A nanobody against a helical face of Major surface protein 3

An aspartate that reaches up to the backbone of the nanobody's CDR3 loop was the most distinctive residue of the modelled site on Major surface protein 3. Around it lay a helical surface where charged and polar side chains alternated with aliphatic patches. All the structures and binding changes described here were computed from predicted interfaces, and none was measured.

Target sequence: MREESSPGGQSSSPGARGERPDVDHLDAALNHVDTQLSSGHIAAGAAKGILYSLIETLGALVGDPDLPDHARSGYEGLLETARALRARLGK

Starting nanobody (VHH): QVQLQESGGGLVQAGGSLRLSCAGSGRLSDYKAVAWFRQAPGKEREFVSSIRFTTGLIVYRDSVKGRFTIARDNAANAVYLQMNSLKPEDTAVYYCAASEFGFLNYYWGQGTQVTVSS

The predicted pose of the binder on its target:
């Protein structure tokens, strides 16, 4: 299921975007994990699993030679953030 | 909605230090995070460091860890990037950016030039 429930679909004009994962969706997932950790409403094991998945996805994006140059720095920031959050949780 | 202004850039010899400041026209603490990015001529922009205000999470790119320190000063309504042990590879225009929502949708500053001579 690649659709998100929002009025009018995933975005109002998705046709202008490429086929790669939307940085906004990865940012939203990472923000959700950070918020849940800060509020204490997520178990550490669940957070580690989600962060592992985000790190794998972001690492692949940062290493993709076809990624537009202006987009890579945003993915770099998200990747390093996910790594820092995972490190706060330990192994 | 915030307007950002970087300062503190300049010319410095390798091994030297500079402190960059990022000042906002509105309260920076109302935003989720502030980040520093940099762009050297002919190269793509890259992430340098960030601080998330809600959790205090601080992040650095690997190549600057141990040399750069990000900190905030709420009284001065500013975020700083202390850059020590500077290398020619750190030469770039440095931008601060504030995020209203998550880690994206930054409001960007104008940039400040940092030049490290060998």
């Amino acid at each position: 299921m690649r659709e998100e429930s929002s009025p009018g679909g995933q975005s109002s004009s998705p046709g202008a975007r490429g086929e790669r994962p939307d940085v906004d969706h990865l940012d939203a997932a990472l923000n959700h994990v950070d918020t849940q950790l800060s509020s204490g409403h997520i178990a550490a094991g669940a957070a580690k699993g989600i962060l592992y998945s985000l790190i794998e996805t972001l690492g692949a994006l940062v290493g993709d030679p076809d990624l537009p140059d202006h987009a890579r720095s945003g993915y770099e920031g998200l990747l390093e953030t996910a790594r820092a959050l995972r490190a706060r949780l330990g192994k | 909605q915030v307007q950002l202004q970087e300062s503190g850039g300049g010319l410095v010899q390798a091994g030297g230090s500079l402190r960059l400041s990022c000042a906002g026209s509105g309260r920076l603490s109302d935003y989720k995070a502030v980040a520093w990015f940099r762009q050297a001529p002919g190269k793509e922009r890259e992430f340098v460091s960030s601080i998330r205000f809600t959790t205090g999470l601080i992040v650095y790119r690997d190549s600057v860890k141990g040399r750069f320190t990000i900190a905030r000063d709420n009284a001065a309504n500013a975020v700083y990037l202390q850059m020590n042990s500077l290398k020619p590879e750190d030469t770039a225009v440095y931008y601060c950016a504030a995020s209203e929502f998550g880690f994206l949708n930054y409001y960007w500053g104008q940039g400040t030039q940092v030049t490290v001579s060998s």

Residues are numbered sequentially along each chain, without an antibody numbering scheme. The aspartate was the target's Asp27, held by the binder's Phe103 and Leu104. CDR2 lay across the target's Thr81, Leu85 and Arg88, while the framework met its Arg72, Ser73 and Glu76. Each mutant was made from, and compared with, the best design so far, called the reference.

1. Arg52Tyr in CDR2 was combined with Leu104Ala in CDR3. Arg52 had formed a salt bridge with the target's Asp34 and a hydrogen bond with Asn31, while Leu104 had rested on the target's Val23, Asp24 and Asp27. All told, the mutant was predicted to bind about as well as the reference, which was retained. Tyr52 packed against and hydrogen-bonded to the target's Thr81, and Ala104 kept the backbone bond to Asp27 while touching Leu78. New hydrogen bonds also ran from the binder's Thr55 backbone to Arg88 and from its Asn105 to Asp24. These gains may have offset the lost salt bridge and packing.

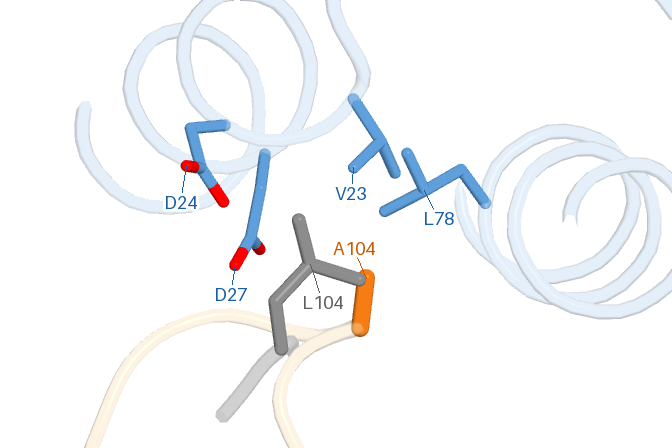
Leu104Ala beside the target's Val23, Asp24, Asp27 and Leu78, with the old side chain in gray, the new one in orange and target residues in blue. In every panel, a dashed line is a polar contact in that particular model; only those that persist from model to model count as bonds in the text.

2. Leu57Val shortened a CDR2 side chain that had lain against the target's Leu85 and Arg88. The predicted interaction lost a great deal of strength against the reference, and the replacement was dropped. No reliable pose emerged, so there were no new contacts to read. Valine is as apolar as leucine but shorter and branched next to the backbone, which suggests that this patch was sensitive to shape as well as hydrophobicity.

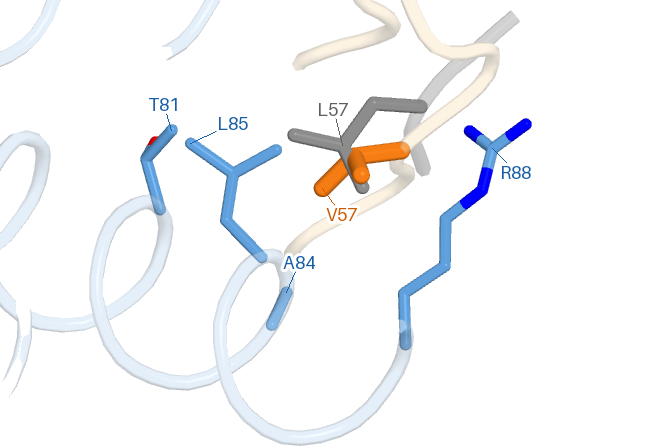
Leu57Val with the target's Thr81, Ala84, Leu85 and Arg88.

3. Val59Ile added one carbon to a CDR2 residue that had sat on the target's Glu80 and Thr81. It left the nanobody a far weaker binder in the prediction and was not kept. The model again failed to settle on a position for the binder. Valine probably already filled the space against the helix, leaving no room for an extra methyl group.

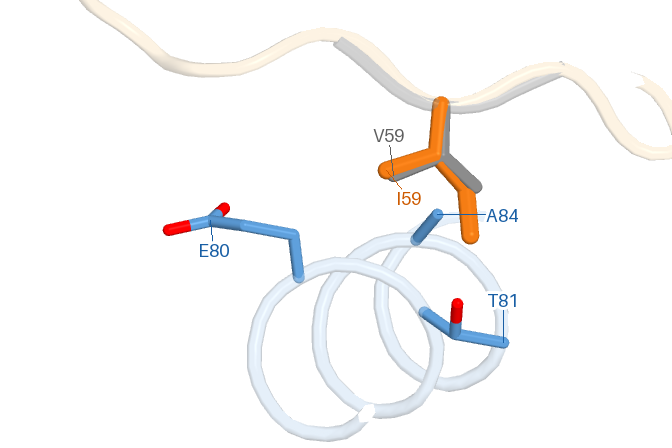
Val59Ile, laid onto the earlier design's pose, with the target's Glu80, Thr81 and Ala84.

4. Thr55Gln lengthened a CDR2 residue that had only grazed the target's Asp34, Ser38 and Arg88. Its likely effect was that binding became neither stronger nor weaker, so the reference stood. The glutamine hydrogen-bonded to Asp34 and Ser38 and packed on the latter, while its backbone bonded to Arg88. Exposed hydrogen bonds often do little more than replace bonds to water, and ordering a flexible side chain has a cost, which may be why these brought no gain.

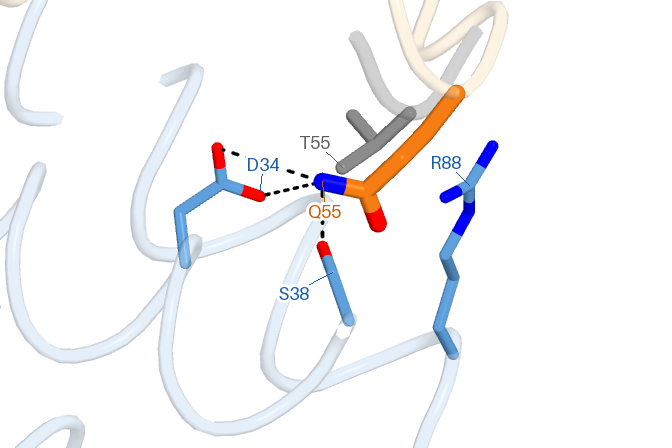
Thr55Gln with the target's Asp34, Ser38 and Arg88.

5. Tyr106Lys replaced a CDR3 aromatic that had made no lasting contact with the target. Set against the reference, the mutant was computed to bind better, and it became the new reference. Lys106 made no lasting contact either, so the contacts did not explain the gain. A positive charge might suit this rather acidic face from a distance, or the loop might have sat differently.

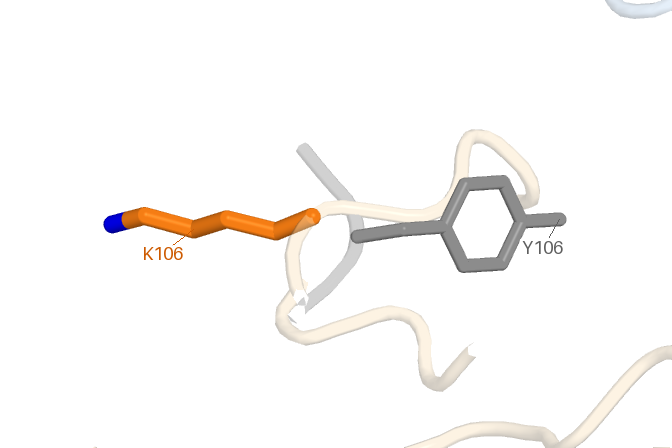
Tyr106Lys, with no target residue close enough to be drawn.

6. Leu57Tyr was paired with Leu104Ile. Leu57 had covered the target's Leu85 and Arg88, and Leu104 had lain on the target's Val23, Asp24, Asp27 and Leu78, with its backbone bonded to Asp27. With both applied, predicted binding went down sharply, and neither was kept. There was no trustworthy pose to inspect. The earlier result with valine made position 57 the natural suspect, this time for excess bulk, although the isoleucine could also have contributed.

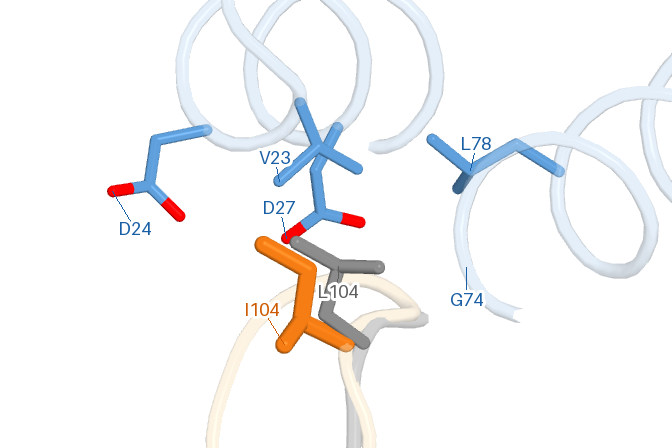
Leu104Ile with the target's Val23, Asp24, Asp27, Gly74 and Leu78.

7. Phe101Gln and Phe103Tyr altered both phenylalanines of CDR3. Phe101 had just brushed the target's Asn31, whereas Phe103 had packed on the target's Leu30, Asn31, Asp34 and Thr81 and bonded to Asp27 through its backbone. Overall, the mutant was expected to bind more weakly and was set aside. Gln101 hardly reached Asp27. Tyr103 kept the backbone bond and most of the packing, met Leu78 and hydrogen-bonded to Asp34. That new bond may not have repaid the partial burial of a hydroxyl, but the two replacements were not separated.

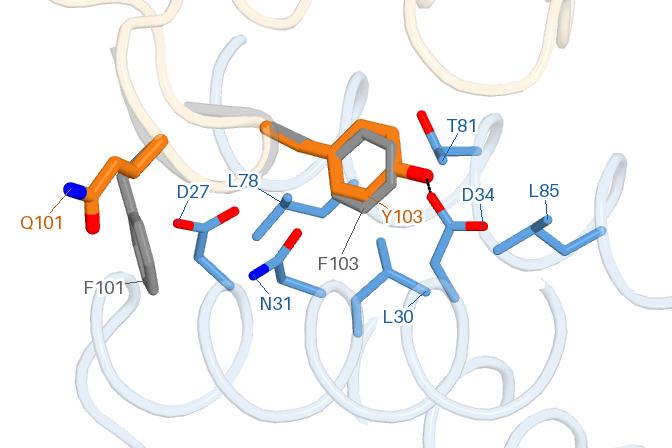
Phe103Tyr and Phe101Gln with the target's Asp27, Leu30, Asn31, Asp34, Leu78, Thr81 and Leu85.

8. Leu57Val returned, now with Leu104Tyr. The two leucines had occupied separate patches of the target, the first at Leu85 and Arg88 and the second from Val23 and Asp27 across to Leu78. The modelled interaction was far weaker than that of the reference, which stayed in place. Val57 still reached Leu85 and Arg88, but Tyr104 kept only Val23 and lost the backbone bond to Asp27. The ring was probably too large for the leucine's niche, though Leu57Val had been very damaging on its own.

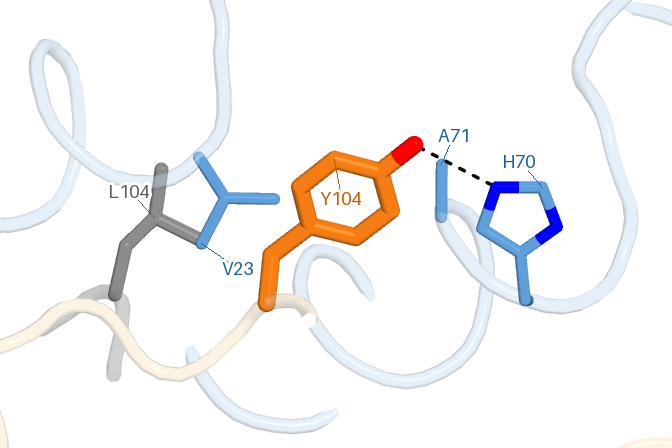
Leu104Tyr, with the old binder laid onto the new pose, near the target's Val23, His70 and Ala71.

9. Thr55Gly and Phe101Ser trimmed two peripheral side chains. Thr55 had been in glancing contact with the target's Asp34, Ser38 and Arg88, and Phe101 with its Asn31. The pair made the nanobody a much stronger predicted binder, and both passed into the new reference. The Gly55 backbone hydrogen-bonded to Arg88 and the Ser101 backbone to Asn31. The binder's Lys32, in CDR1, also gained a hydrogen bond to Asn31 and a salt bridge with Asp34, and its Arg52 packed on Asp34. Removing bulk probably let the loops settle closer, though neither replacement could be credited alone. The Arg88 bond was unlikely to be the whole explanation, having appeared twice before without benefit.

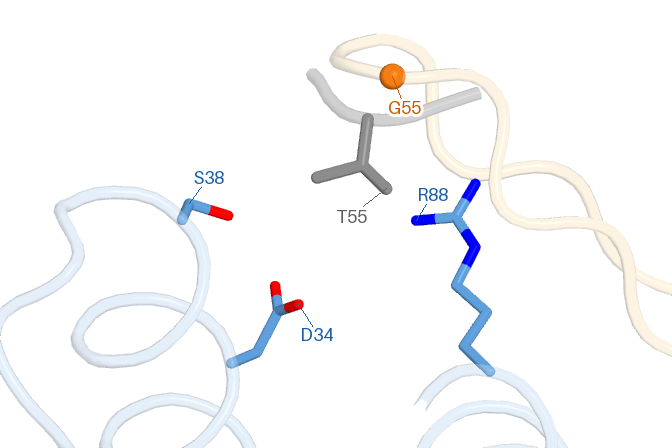
Thr55Gly with the target's Asp34, Ser38 and Arg88.

10. Leu57Ser was combined with Ser101Val. Leu57 by now covered the target's Ala84 as well as Leu85 and Arg88, and the Ser101 backbone had bonded to the target's Asn31. The expected effect was much weaker binding, and the mutant was discarded. It could not be placed on the target with confidence. A small polar serine would leave the apolar patch uncovered, which seemed a sufficient reason, although the valine's share was unknown.

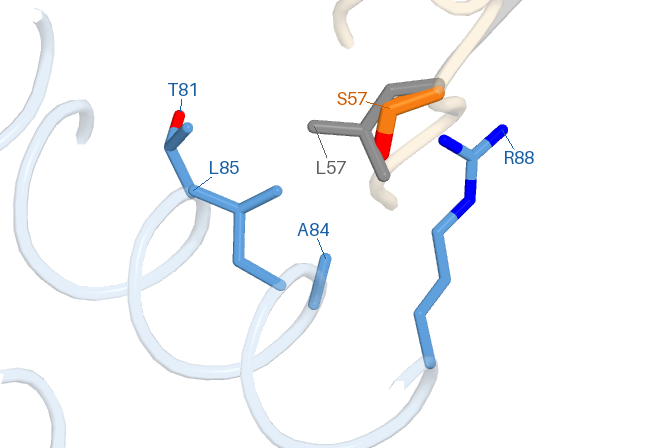
Leu57Ser, laid onto the earlier design's pose, with the target's Thr81, Ala84, Leu85 and Arg88.

11. Lys32Leu and Ser101Ala changed two residues that had hydrogen-bonded to the target's Asn31, the lysine also pairing with the target's Asp34. Compared with the reference, predicted binding proved far inferior, and both were dropped. Leu32 scarcely met Asn31, and Ala101 had no steady hold on the target. The binder's Arg52 moved away from the like charge of Arg88, without evident rescue. Leucine can supply neither a charge nor a side-chain hydrogen bond, so losing the lysine was a plausible main cause.

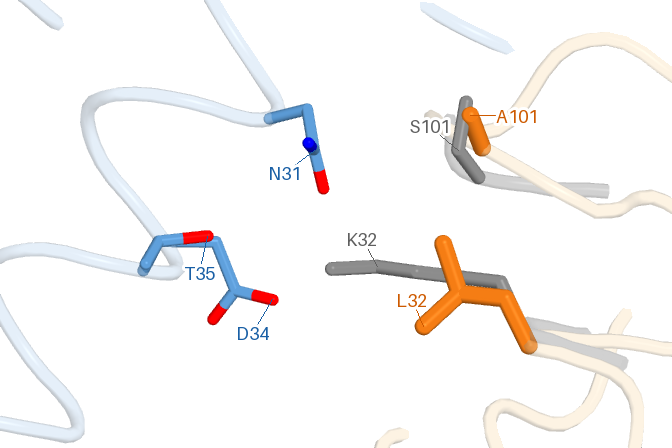
Lys32Leu and Ser101Ala with the target's Asn31, Asp34 and Thr35.

12. Gly55Pro and Leu57Ser both fell in CDR2, where the glycine backbone had bonded to the target's Arg88 and the leucine had covered Ala84, Leu85 and Arg88. With these in place, computed binding fell steeply, and the reference was unchanged. Pro55 only skimmed the target's Ser38, and Ser57 its Asp34 and Arg88. The framework's Glu44 also came off the target's Asp69, in keeping with a shifted binder. Proline may have distorted the turn, but the missing leucine could by itself account for the loss.

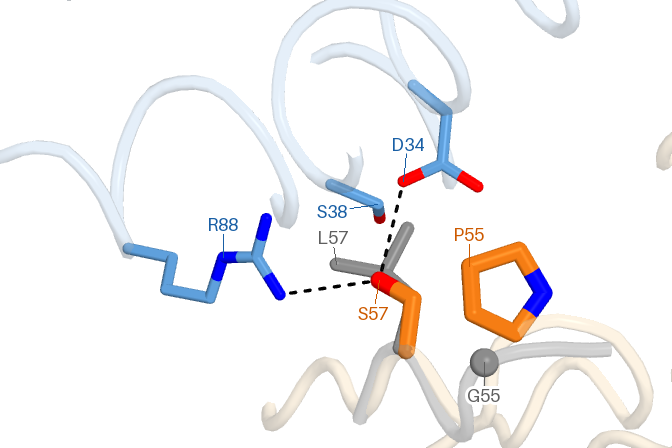
Leu57Ser and Gly55Pro, with the old binder laid onto the new pose, near the target's Asp34, Ser38 and Arg88.

13. Lys32Ile and Ser101Met put apolar side chains at the two positions that had bonded to the target's Asn31, where the lysine had also bridged to Asp34. Taken together, they were predicted to weaken binding greatly and were not carried forward. Ile32 had no stable contact, Met101 only grazed the target's Asp27, and the binder's Arg52 no longer packed on Asp34. This polar patch appeared to need a charged partner, although position 101 had again changed alongside the lysine.

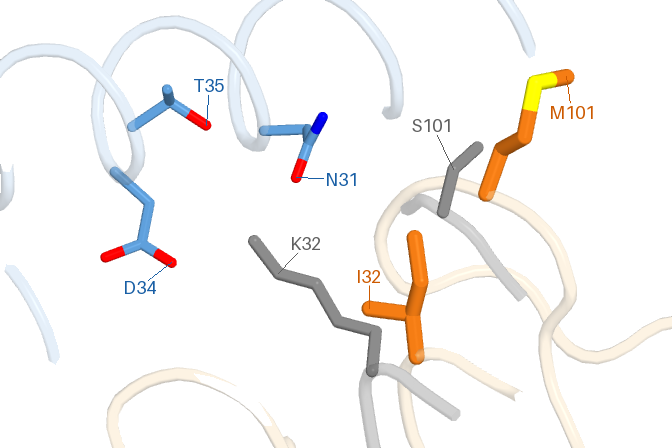
Lys32Ile and Ser101Met with the target's Asn31, Asp34 and Thr35.

14. Ile58Glu in CDR2 was paired with Asn105Pro in CDR3. Ile58 had lightly touched the target's Ala84, and Asn105 had made no persistent contact. The predicted interaction gained strength, and this mutant became the reference. Glu58 remained marginal at Ala84 and Pro105 stayed clear of the target, while the binder's Phe103 lost its packing on Asn31. The contacts offered no explanation. Proline may have stiffened CDR3 in a useful shape, or glutamate may have suited an exposed position better than isoleucine.

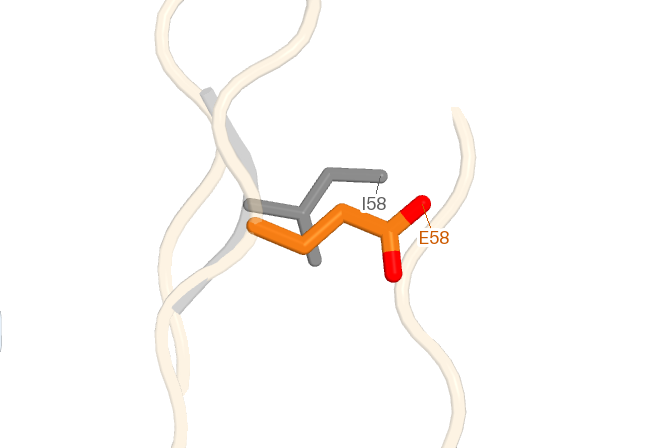
Ile58Glu, with no target residue close enough to be drawn.

15. Ser101Arg put a long, charged side chain on the CDR3 residue whose backbone had bonded to the target's Asn31. It left the nanobody about as good a binder in the model, and serine was retained. Arg101 made the same backbone bond and nothing more, so its side chain probably pointed into solvent. This tolerance suggested that the earlier losses in mutants involving position 101 owed more to the accompanying replacements.

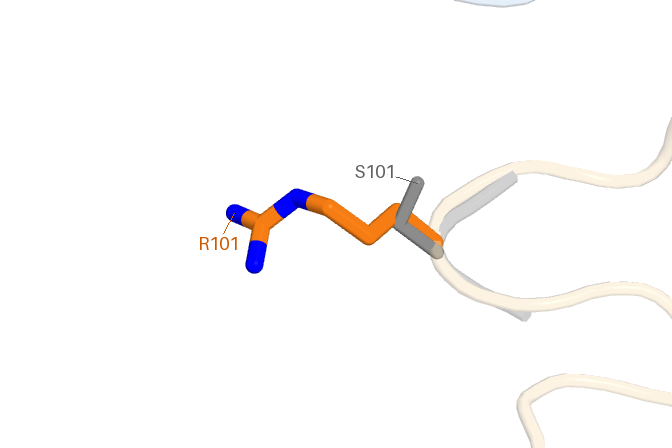
Ser101Arg, with no target residue close enough to be drawn.

16. Ser101Ile was combined with Gly102Ala. Ser101 had held the target's Asn31 through its backbone, and Gly102 had lain just within reach of the target's Asp27 and Asn31. The computed effect on binding was about neutral, and the reference stood. Ile101 lost the hydrogen bond and barely met Asn31, but Ala102 packed on Asp27 and Asn31, and the binder's Phe103 regained Asn31. Either the added packing compensated, or the bond had been worth little.

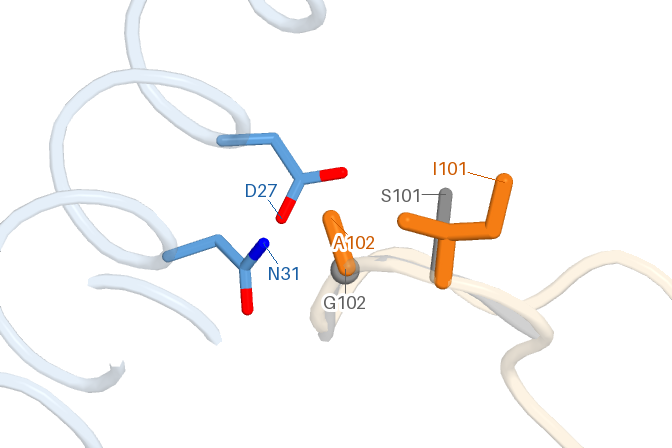
Gly102Ala and Ser101Ile with the target's Asp27 and Asn31.

The best design overall was mutant 14, which carried Thr55Gly, Ile58Glu, Phe101Ser, Asn105Pro and Tyr106Lys. It had a confidently modelled interface and was predicted to bind far better than the starting nanobody.

Final sequence: QVQLQESGGGLVQAGGSLRLSCAGSGRLSDYKAVAWFRQAPGKEREFVSSIRFTGGLEVYRDSVKGRFTIARDNAANAVYLQMNSLKPEDTAVYYCAASESGFLPKYWGQGTQVTVSS

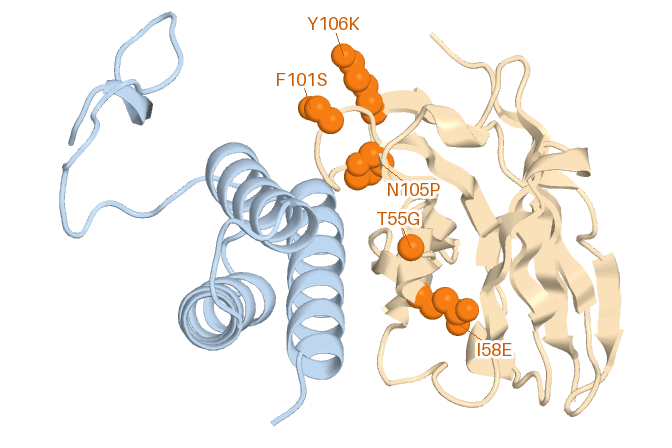
The whole final complex, with the target in pale blue, the binder in pale orange and the side chains that differ from the start as orange spheres.

The predictions favored a close aliphatic fit in CDR2, with the binder's Leu57 on the target's Ala84, Leu85 and Arg88 and its Val59 on Glu80, Thr81 and Ala84. In CDR3 they favored Phe103 against the target's Leu30 and Thr81 and Leu104 against Val23 and Leu78, both with backbone bonds to Asp27. The target's Asn31 and Asp34 were best met by the binder's positively charged Lys32, supported by Arg52, although the arginine had been replaceable in one early pair. The framework's salt bridges, Glu44 to the target's Arg72 and Arg61 to its Glu76, persisted along with the packing of Phe37 and Phe47, but were never varied.

At the rim, the model favored Gly55 together with Ser101, though position 101 later accepted larger residues. It also favored Lys106 and the pair Glu58 and Pro105, for reasons the contacts did not reveal. The changes to avoid, on these predictions, were any of the tested departures from Leu57, extra bulk at 59 and, less certainly because they came in pairs, apolar residues at 32 and tyrosine at 103 or 104.